The surface this binder covers is a patch of strands and loops on a Rieske domain-containing protein from Bacillaceae. It mixes exposed hydrophobic side chains with charged groups and accessible backbone, and the binder lays two helices across it.

Target sequence: MGLDIKVCNFDELIEKEPYTVALEGIEVGIIKWQGELFAYENNCAHIGGPVCLGGVFNKVSLVLNEDKTVEKECVSEDELRLVCPWHGFEYDLKTGESVFSKRFKLRKFNSFTKCNEVFIEM

Starting binder sequence: QLSIRTKIKLQRQFRVFASMVLGENEDDEDAFMKLMNKYIEFIEKMDKEGGGLSNKELIKKMPEYLAQ

Structure prediction before any mutation:
């Protein structure tokens, strides 16, 4: 059974800037983007680094030459990645899935706002 | 200490390298994890010793390290 825990006020969150809080023995990061909330355990799926401390970045797609060198980078304006600062591993902001392997996925929490208060369902 | 933007660039180049090396073996978890562990080792080594290297130099060094 979930427990709704207030963690901050909605107006305290800065767009694309993770807010971390300790809940029930784990650290959870909350990210606001265009009024939506995304909450993840601050634990990188690869080797446990503080994934929420690396920041939120636009998705970049590589265009390769025939010899597999990078020809150019294409930046998405509307697709975001959460990046672990230890080794640079990227996760899709909306799903928490590793961009490299579907086997690695961040632990995602439901979050919501009620009367300017942000809650995380534990 | 490498910047987060440098690590992102290296990680993206690592994905290209891994795809090339593994080819049809991309589903082989042991092969994948071995390459990923070498990438992790490279990043940690460059965090300690890689001061002063440009992104271009790091991108060049990484495949050599991964192939050892």
């Amino acid at each position: 059974m979930g427990l709704d825990i207030k963690v901050c006020n909605f107006d305290e969150l800065i767009e694309k800037e993770p807010y971390t809080v300790a809940l029930e023995g784990i650290e959870v990061g909350i990210i606001k983007w265009q009024g939506e909330l995304f909450a993840y355990e601050n634990n990188c799926a690869h080797i446990g680094g503080p994934v929420c401390l690396g920041g939120v970045f636009n998705k970049v797609s590589l265009v390769l030459n025939e010899d597999k060198t990078v020809e150019k980078e294409c930046v998405s304006e509307d697709e975001l990645r959460l990046v672990c600062p230890w080794h640079g591993f990227e996760y899709d902001l909306k799903t928490g899935e590793s961009v490299f392997s579907k086997r690695f996925k961040l632990r995602k929490f439901n979050s919501f706002t009620k009367c300017n208060e942000v809650f995380i369902e534990m | 200490q490498l910047s987060i933007r440098t690590k992102i660039k290296l990680q993206r180049q690592f994905r290209v390298f891994a795809s090339m090396v593994l080819g049809e073996n991309e589903d082989d978890e042991d092969a994948f994890m071995k390459l990923m562990n070498k990438y992790i080792e490279f990043i940690e080594k460059m965090d300690k010793e890689g001061g002063g290297l440009s992104n271009k130099e790091l991108i060049k060094k990484m495949p050599e390290y991964l192939a050892q």

The binder's first helix runs over the target's Phe57, Val83 and Glu90, while its second meets the target's His87, Phe89 and Phe104. All structures and outcomes here are model predictions, and experiments might show different effects on binding. Every change is made to the binder, starting from the best design so far, the incumbent.

The first variant has alanine in place of both Ile8, on the first helix, and Phe32, on the second, and the calculation rates it about level with the start. Ile8 rests on the target's Phe57 and Val83, and Phe32 on its Phe100, whereas the alanines only graze the surface. The binder's Arg5 picks up Phe57, which may compensate. The start remains the incumbent.

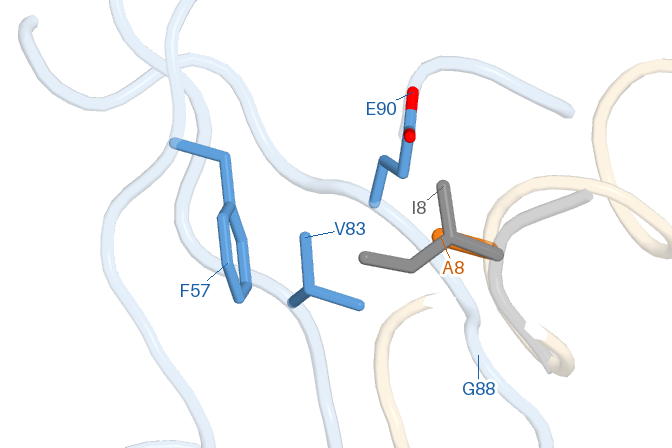
Alanine in place of Ile8 near the target's Phe57, Val83 and Glu90, with the old side chain gray, the new one orange and target residues blue. These views use one predicted model apiece and draw its polar contacts as dashes; some don't hold up in repeat predictions, and the text doesn't count them.

Phenylalanine in place of Gln11, on the first helix, with tyrosine in place of Glu44, on the second, is strongly disfavored by the calculation. The ring at 11 gives up glutamine's hydrogen bonds to the target's Gly88 backbone and Glu90, though it reaches Phe100. Tyr44 loses the hydrogen bond to the target's His87 and finds no steady partner. Either change could be responsible.

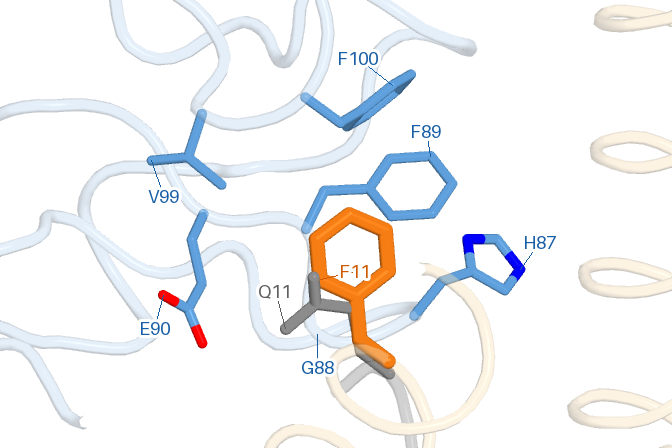
Phenylalanine in place of Gln11, beside the target's Gly88, Phe89, Glu90 and Phe100.

With valine in place of Ile40 and aspartate in place of Glu44, the design outperforms the incumbent in silico. Both shorten side chains on the second helix. Position 40 stays on the target's His87 and Phe89, exchanging Ile47 for His46, and Asp44 keeps the hydrogen bond to His87. Shorter residues may fit this protruding histidine better. Both changes carry forward.

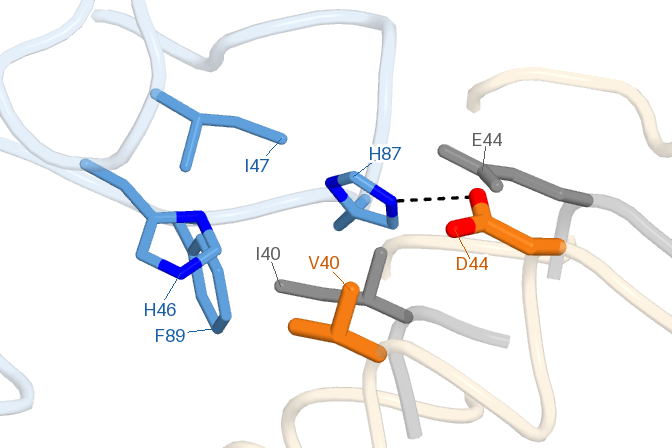
Valine in place of Ile40 and aspartate in place of Glu44, with the target's His46, Ile47, His87 and Phe89.

Leucine in place of both Gln13 and Asp47, one on each helix, underperforms badly in silico. The originals merely brush the target's Val70 and Trp86, respectively, and neither leucine makes steady contact. So little is lost that the contacts do not explain the drop.

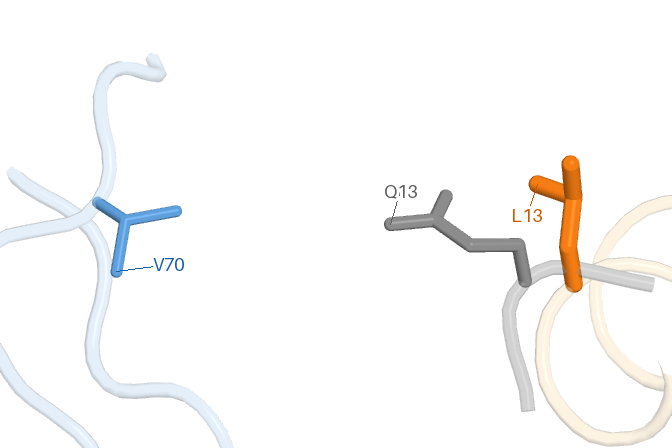
Leucine in place of Gln13, near the target's Val70.

The calculation strongly disfavors glutamine in place of Lys7 together with lysine in place of Met20, both on the first helix. This variant cannot be placed on the target with confidence. In the incumbent, Lys7 hydrogen-bonds to the backbone of the target's Pro85 and Trp86, and Met20 lies against its Lys68. Losing the lysine's reach or bringing like charges together could each be the cause.

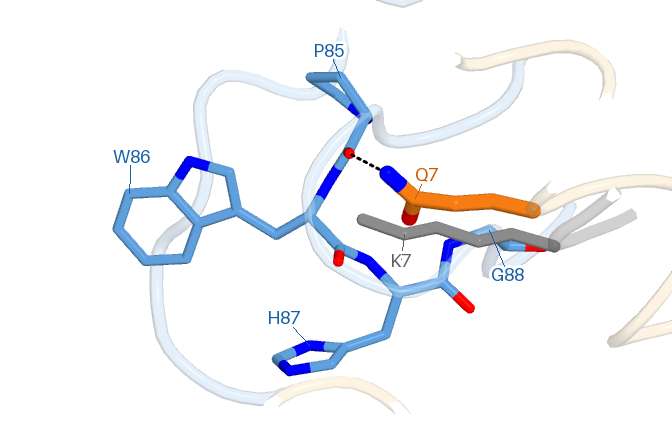
Glutamine in place of Lys7, by the target's Pro85, Trp86 and His87.

Arginine in place of Ile8, combined with phenylalanine in place of Gln11, is favored by the calculation. Arginine's long stem preserves the packing on the target's Phe57 and Val83, while its tip adds a hydrogen bond to the Asn58 backbone and a salt bridge to Glu90. Phe11 trades glutamine's hydrogen bonds for packing on the target's Phe89 and Phe100. The binder's Arg12 and Arg15 release Glu90, and Arg12 pairs with the target's Glu73. The pair is kept, and Phe11's earlier poor showing evidently depends on context.

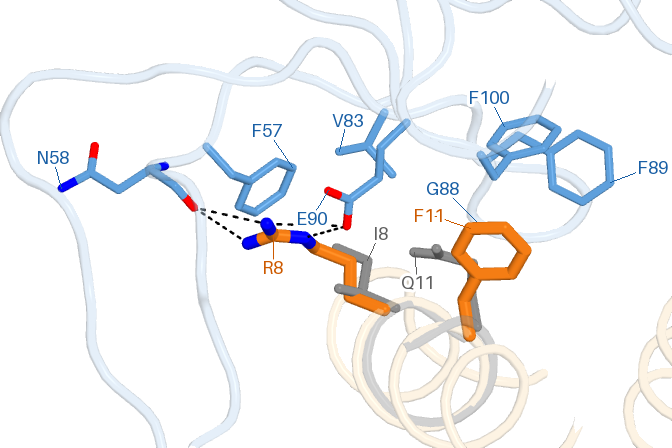
Arginine in place of Ile8 and phenylalanine in place of Gln11, among the target's Phe57, Asn58, Val83, Phe89, Glu90 and Phe100.

On the second helix, alanine in place of Ile43 underperforms in silico. Isoleucine leans on the target's His87, which a methyl group hardly reaches. As this is the only change, the lost cover over the histidine is the likely cost.

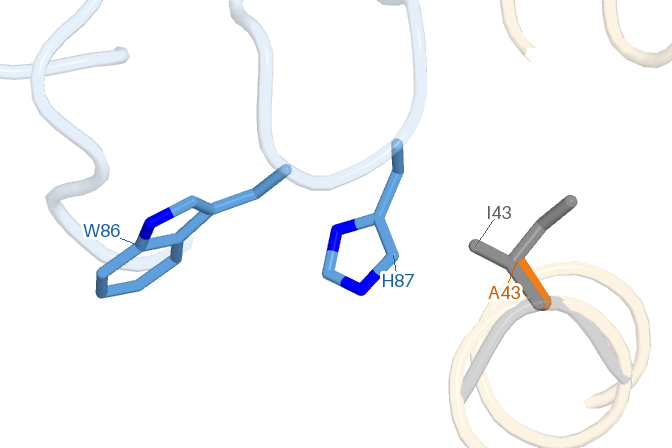
Alanine in place of Ile43, next to the target's Trp86 and His87.

Lysine in place of Phe32 outperforms the incumbent in silico. Like the ring it replaces, lysine lies against the target's Phe100, but it also hydrogen-bonds to that residue's backbone. The binder's Phe11 meanwhile shifts from Phe100 toward the target's Gly88, Glu90 and Val99. A flexible chain with a polar tip seems to suit this loop, and Lys32 joins the incumbent.

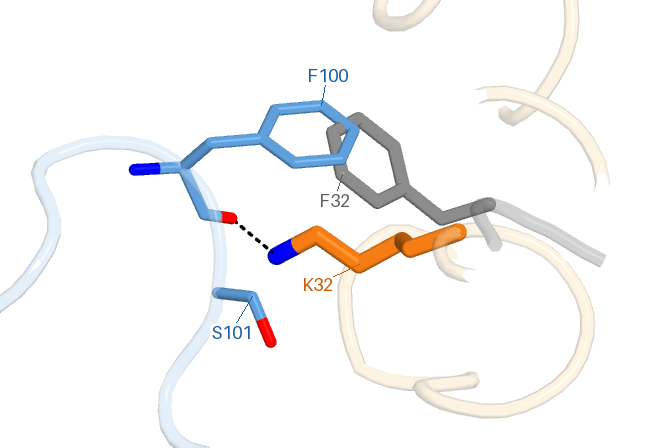
Lysine in place of Phe32, alongside the target's Phe100 and Ser101.

A variant with leucine in place of Glu29, on the second helix, and tyrosine in place of Lys32 is disfavored by the calculation. Tyr32 retains both the packing and the backbone bond at the target's Phe100. Leu29 only touches the target's Arg103 and cannot reproduce glutamate's hydrogen bonds to Ser101 and the Lys102 backbone. That loss is a plausible cause, though tyrosine may contribute.

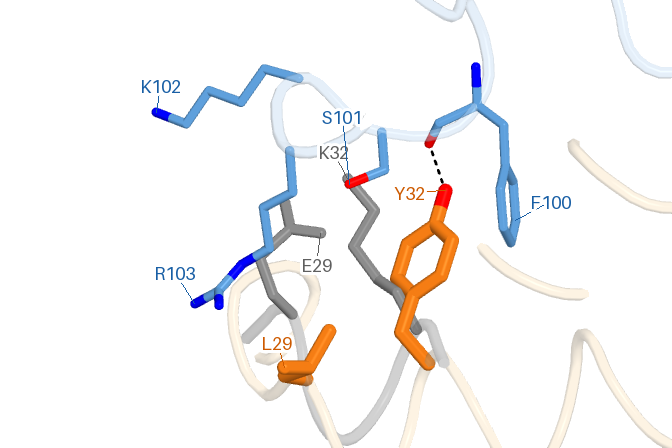
Leucine in place of Glu29 and tyrosine in place of Lys32, along the target's loop from Phe100 to Arg103.

Alanine in place of Phe14, on the first helix, plus proline in place of Lys32 underperforms by a wide margin in silico. Both original residues lie on the target's Phe100; Ala14 leaves it, and Pro32 scarcely touches it. The binder's Glu29 also loses its hydrogen bonds to that loop. Proline may additionally distort the helix.

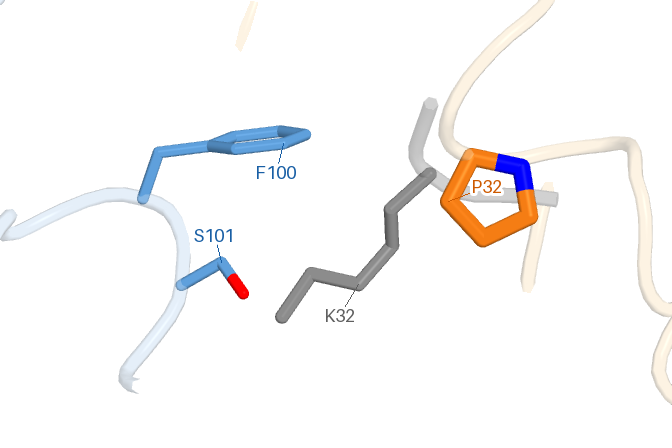
Proline in place of Lys32, near the target's Phe100 and Ser101.

The calculation disfavors tyrosine in place of both Phe11 and Lys32. Tyr11 keeps the same target neighbors, Gly88, Phe89, Glu90 and Val99, and its hydroxyl gains no bond. Here Tyr32 touches the target's Phe100 without bonding to its backbone, and the binder's Glu29 swaps its hydrogen bonds for a salt bridge to the target's Arg103. The visible losses gather around position 32, but the two changes are not separated.

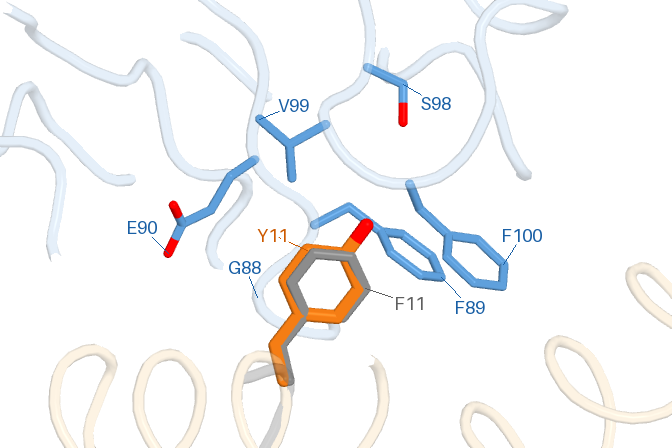
Tyrosine in place of Phe11, facing the target's Gly88, Phe89, Glu90 and Val99.

Isoleucine in place of Phe14 is disfavored by the calculation. The branched side chain makes only glancing contact with the target's Phe100, where phenylalanine packs against it. The binder's Phe11 picks up Phe100, apparently without making up the difference. Hydrophobicity alone seems insufficient at 14 without the reach.

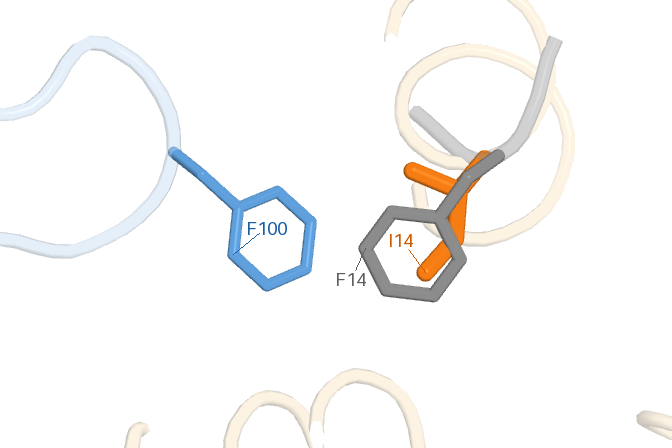
Isoleucine in place of Phe14, opposite the target's Phe100.

Arginine in place of Gln13, with isoleucine in place of Met36 on the second helix, performs about the same in silico. Arg13 makes fuller contact with the target's Val70, while Ile36 holds its Phe89 and Phe100 but loses His46 and Phe104. The effects may cancel, or both may be small. The incumbent stays.

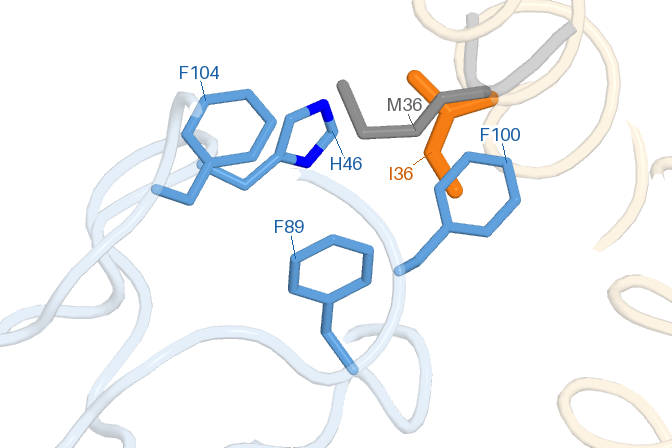
Isoleucine in place of Met36, amid the target's His46, Phe89, Phe100 and Phe104.

Tryptophan in place of Asp27, in the loop between the helices, leaves the calculated standing essentially unchanged and is not kept. Aspartate only skims the target's Lys102, and the large ring finds nothing steady to rest on, as befits a peripheral position.

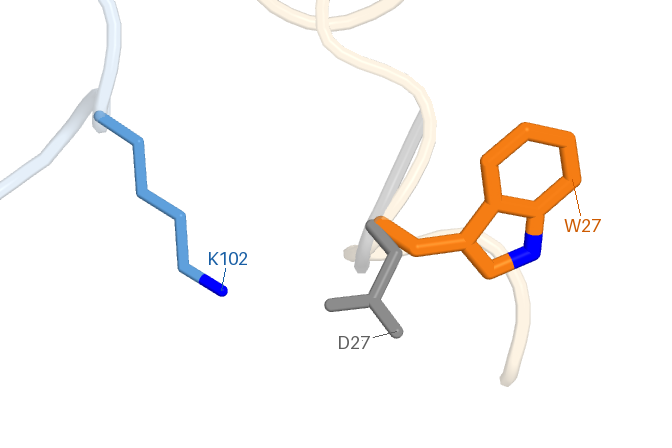
Tryptophan in place of Asp27, near the target's Lys102.

With asparagine in place of Arg8 and phenylalanine in place of Met36, the design underperforms in silico. Asn8 hydrogen-bonds to the target's Glu90 and Gly88 backbone, but gives up the salt bridge, the Asn58 bond and the Phe57 packing. Phe36 keeps methionine's partners. This points toward arginine's length and charge, although the bulkier ring could also matter.

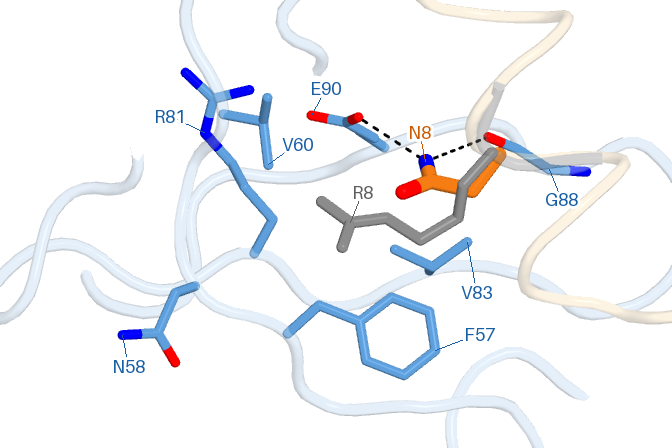
Asparagine in place of Arg8, with the target's Phe57, Asn58, Val83, Gly88 and Glu90.

The calculation is indifferent to valine in place of Ile43 paired with methionine in place of Lys45, so the incumbent stands. Valine still packs on the target's His87, which alanine barely does, suggesting that a small branched residue suffices. Position 45, also on the second helix, has no lasting target contact either way.

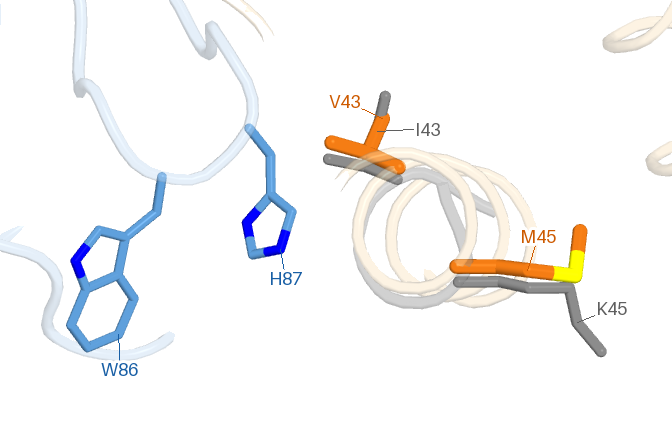
Valine in place of Ile43 and methionine in place of Lys45, with the target's Trp86 and His87.

Methionine in place of Arg15, on the first helix, and aspartate in place of Glu29 are jointly disfavored by the calculation. Met15 removes a positive charge from beside the target's Arg81 and keeps Val99, but loses Phe100. The shorter Asp29 forms a salt bridge with the target's Arg103 and forfeits the bonds to Ser101 and Lys102. The better charge pairing apparently does not repay the lost contacts.

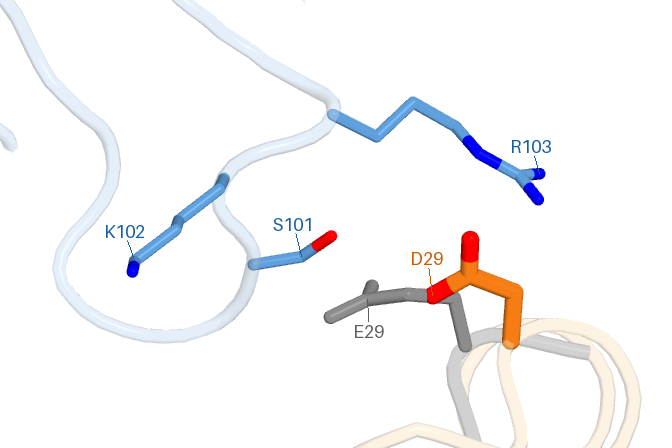
Aspartate in place of Glu29, beside the target's Ser101, Lys102 and Arg103.

Phenylalanine in place of Lys32 and isoleucine in place of Val40, both starting residues, together underperform severely in silico. Phe32 cannot make lysine's bond to the target's Phe100 backbone, and the binder's Phe14 loses Phe100. Ile40 adds the target's His46 to His87 and Phe89. The result agrees with the earlier gain from Lys32, but does not isolate position 40.

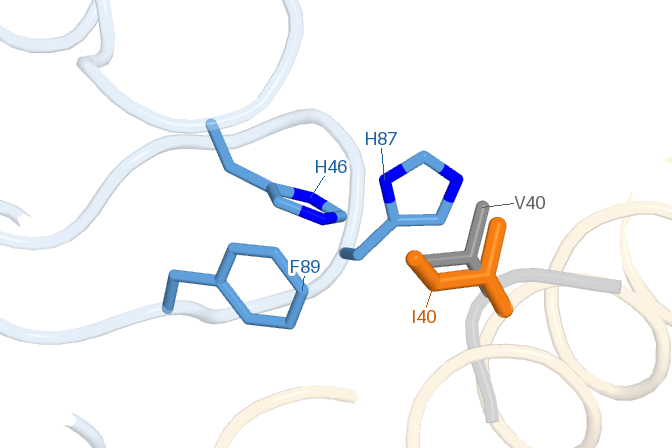
Isoleucine in place of Val40, against the target's His46, His87 and Phe89.

Methionine in place of Phe14, along with leucine in place of Val16 on the same helix, roughly matches the incumbent in silico and is not adopted. Methionine is long enough to stay on the target's Phe100, supporting the idea that reach matters more than aromaticity. Leu16 adds the target's Leu62 to its Leu64 contact without evident benefit.

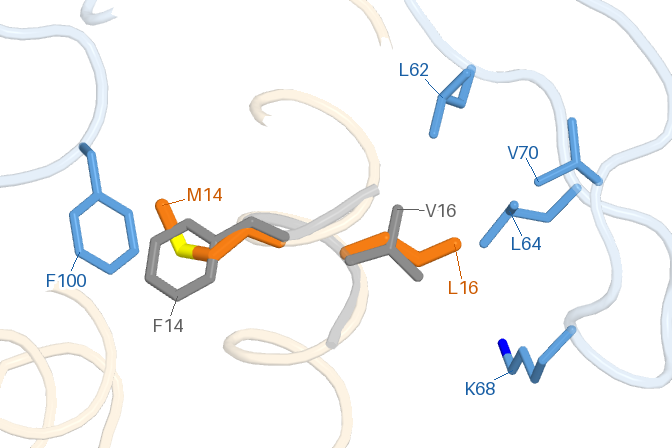
Leucine in place of Val16 and methionine in place of Phe14, with the target's Leu62, Leu64 and Phe100.

The best design overall therefore carries Arg8, Phe11, Lys32, Val40 and Asp44. The calculation strongly favors it over the start and predicts its interface with confidence.

Final binder sequence: QLSIRTKRKLFRQFRVFASMVLGENEDDEDAKMKLMNKYVEFIDKMDKEGGGLSNKELIKKMPEYLAQ

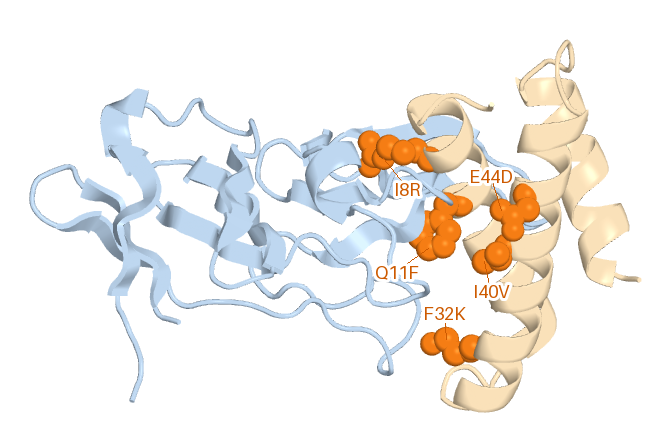
The final complex, with the target pale blue, the binder pale orange and side chains that differ from the start as orange spheres.

The predictions favor a binder that covers this target's exposed rings while offering polar groups to the neighboring backbone. On the first helix, that means arginine at 8, spanning the target's Phe57, Asn58 and Glu90, with phenylalanine at 11 over Phe89 and a long hydrophobic residue at 14 on Phe100. Lysine at 7, bonded to the target's Pro85 and Trp86 backbone, looks worth preserving, though it is never changed alone.

On the second helix, the predictions favor lysine at 32 against the target's Phe100 and glutamate at 29 reaching Ser101 and Lys102, with a hydrophobic residue at 36 over Phe89. Around the target's His87, they favor valine at 40 paired with aspartate at 44, and isoleucine or valine at 43. They argue against alanine at 43, short side chains at 14, and rings or proline in place of Lys32, and they show no reward for adding hydrophobic residues where the target offers nothing to pack against.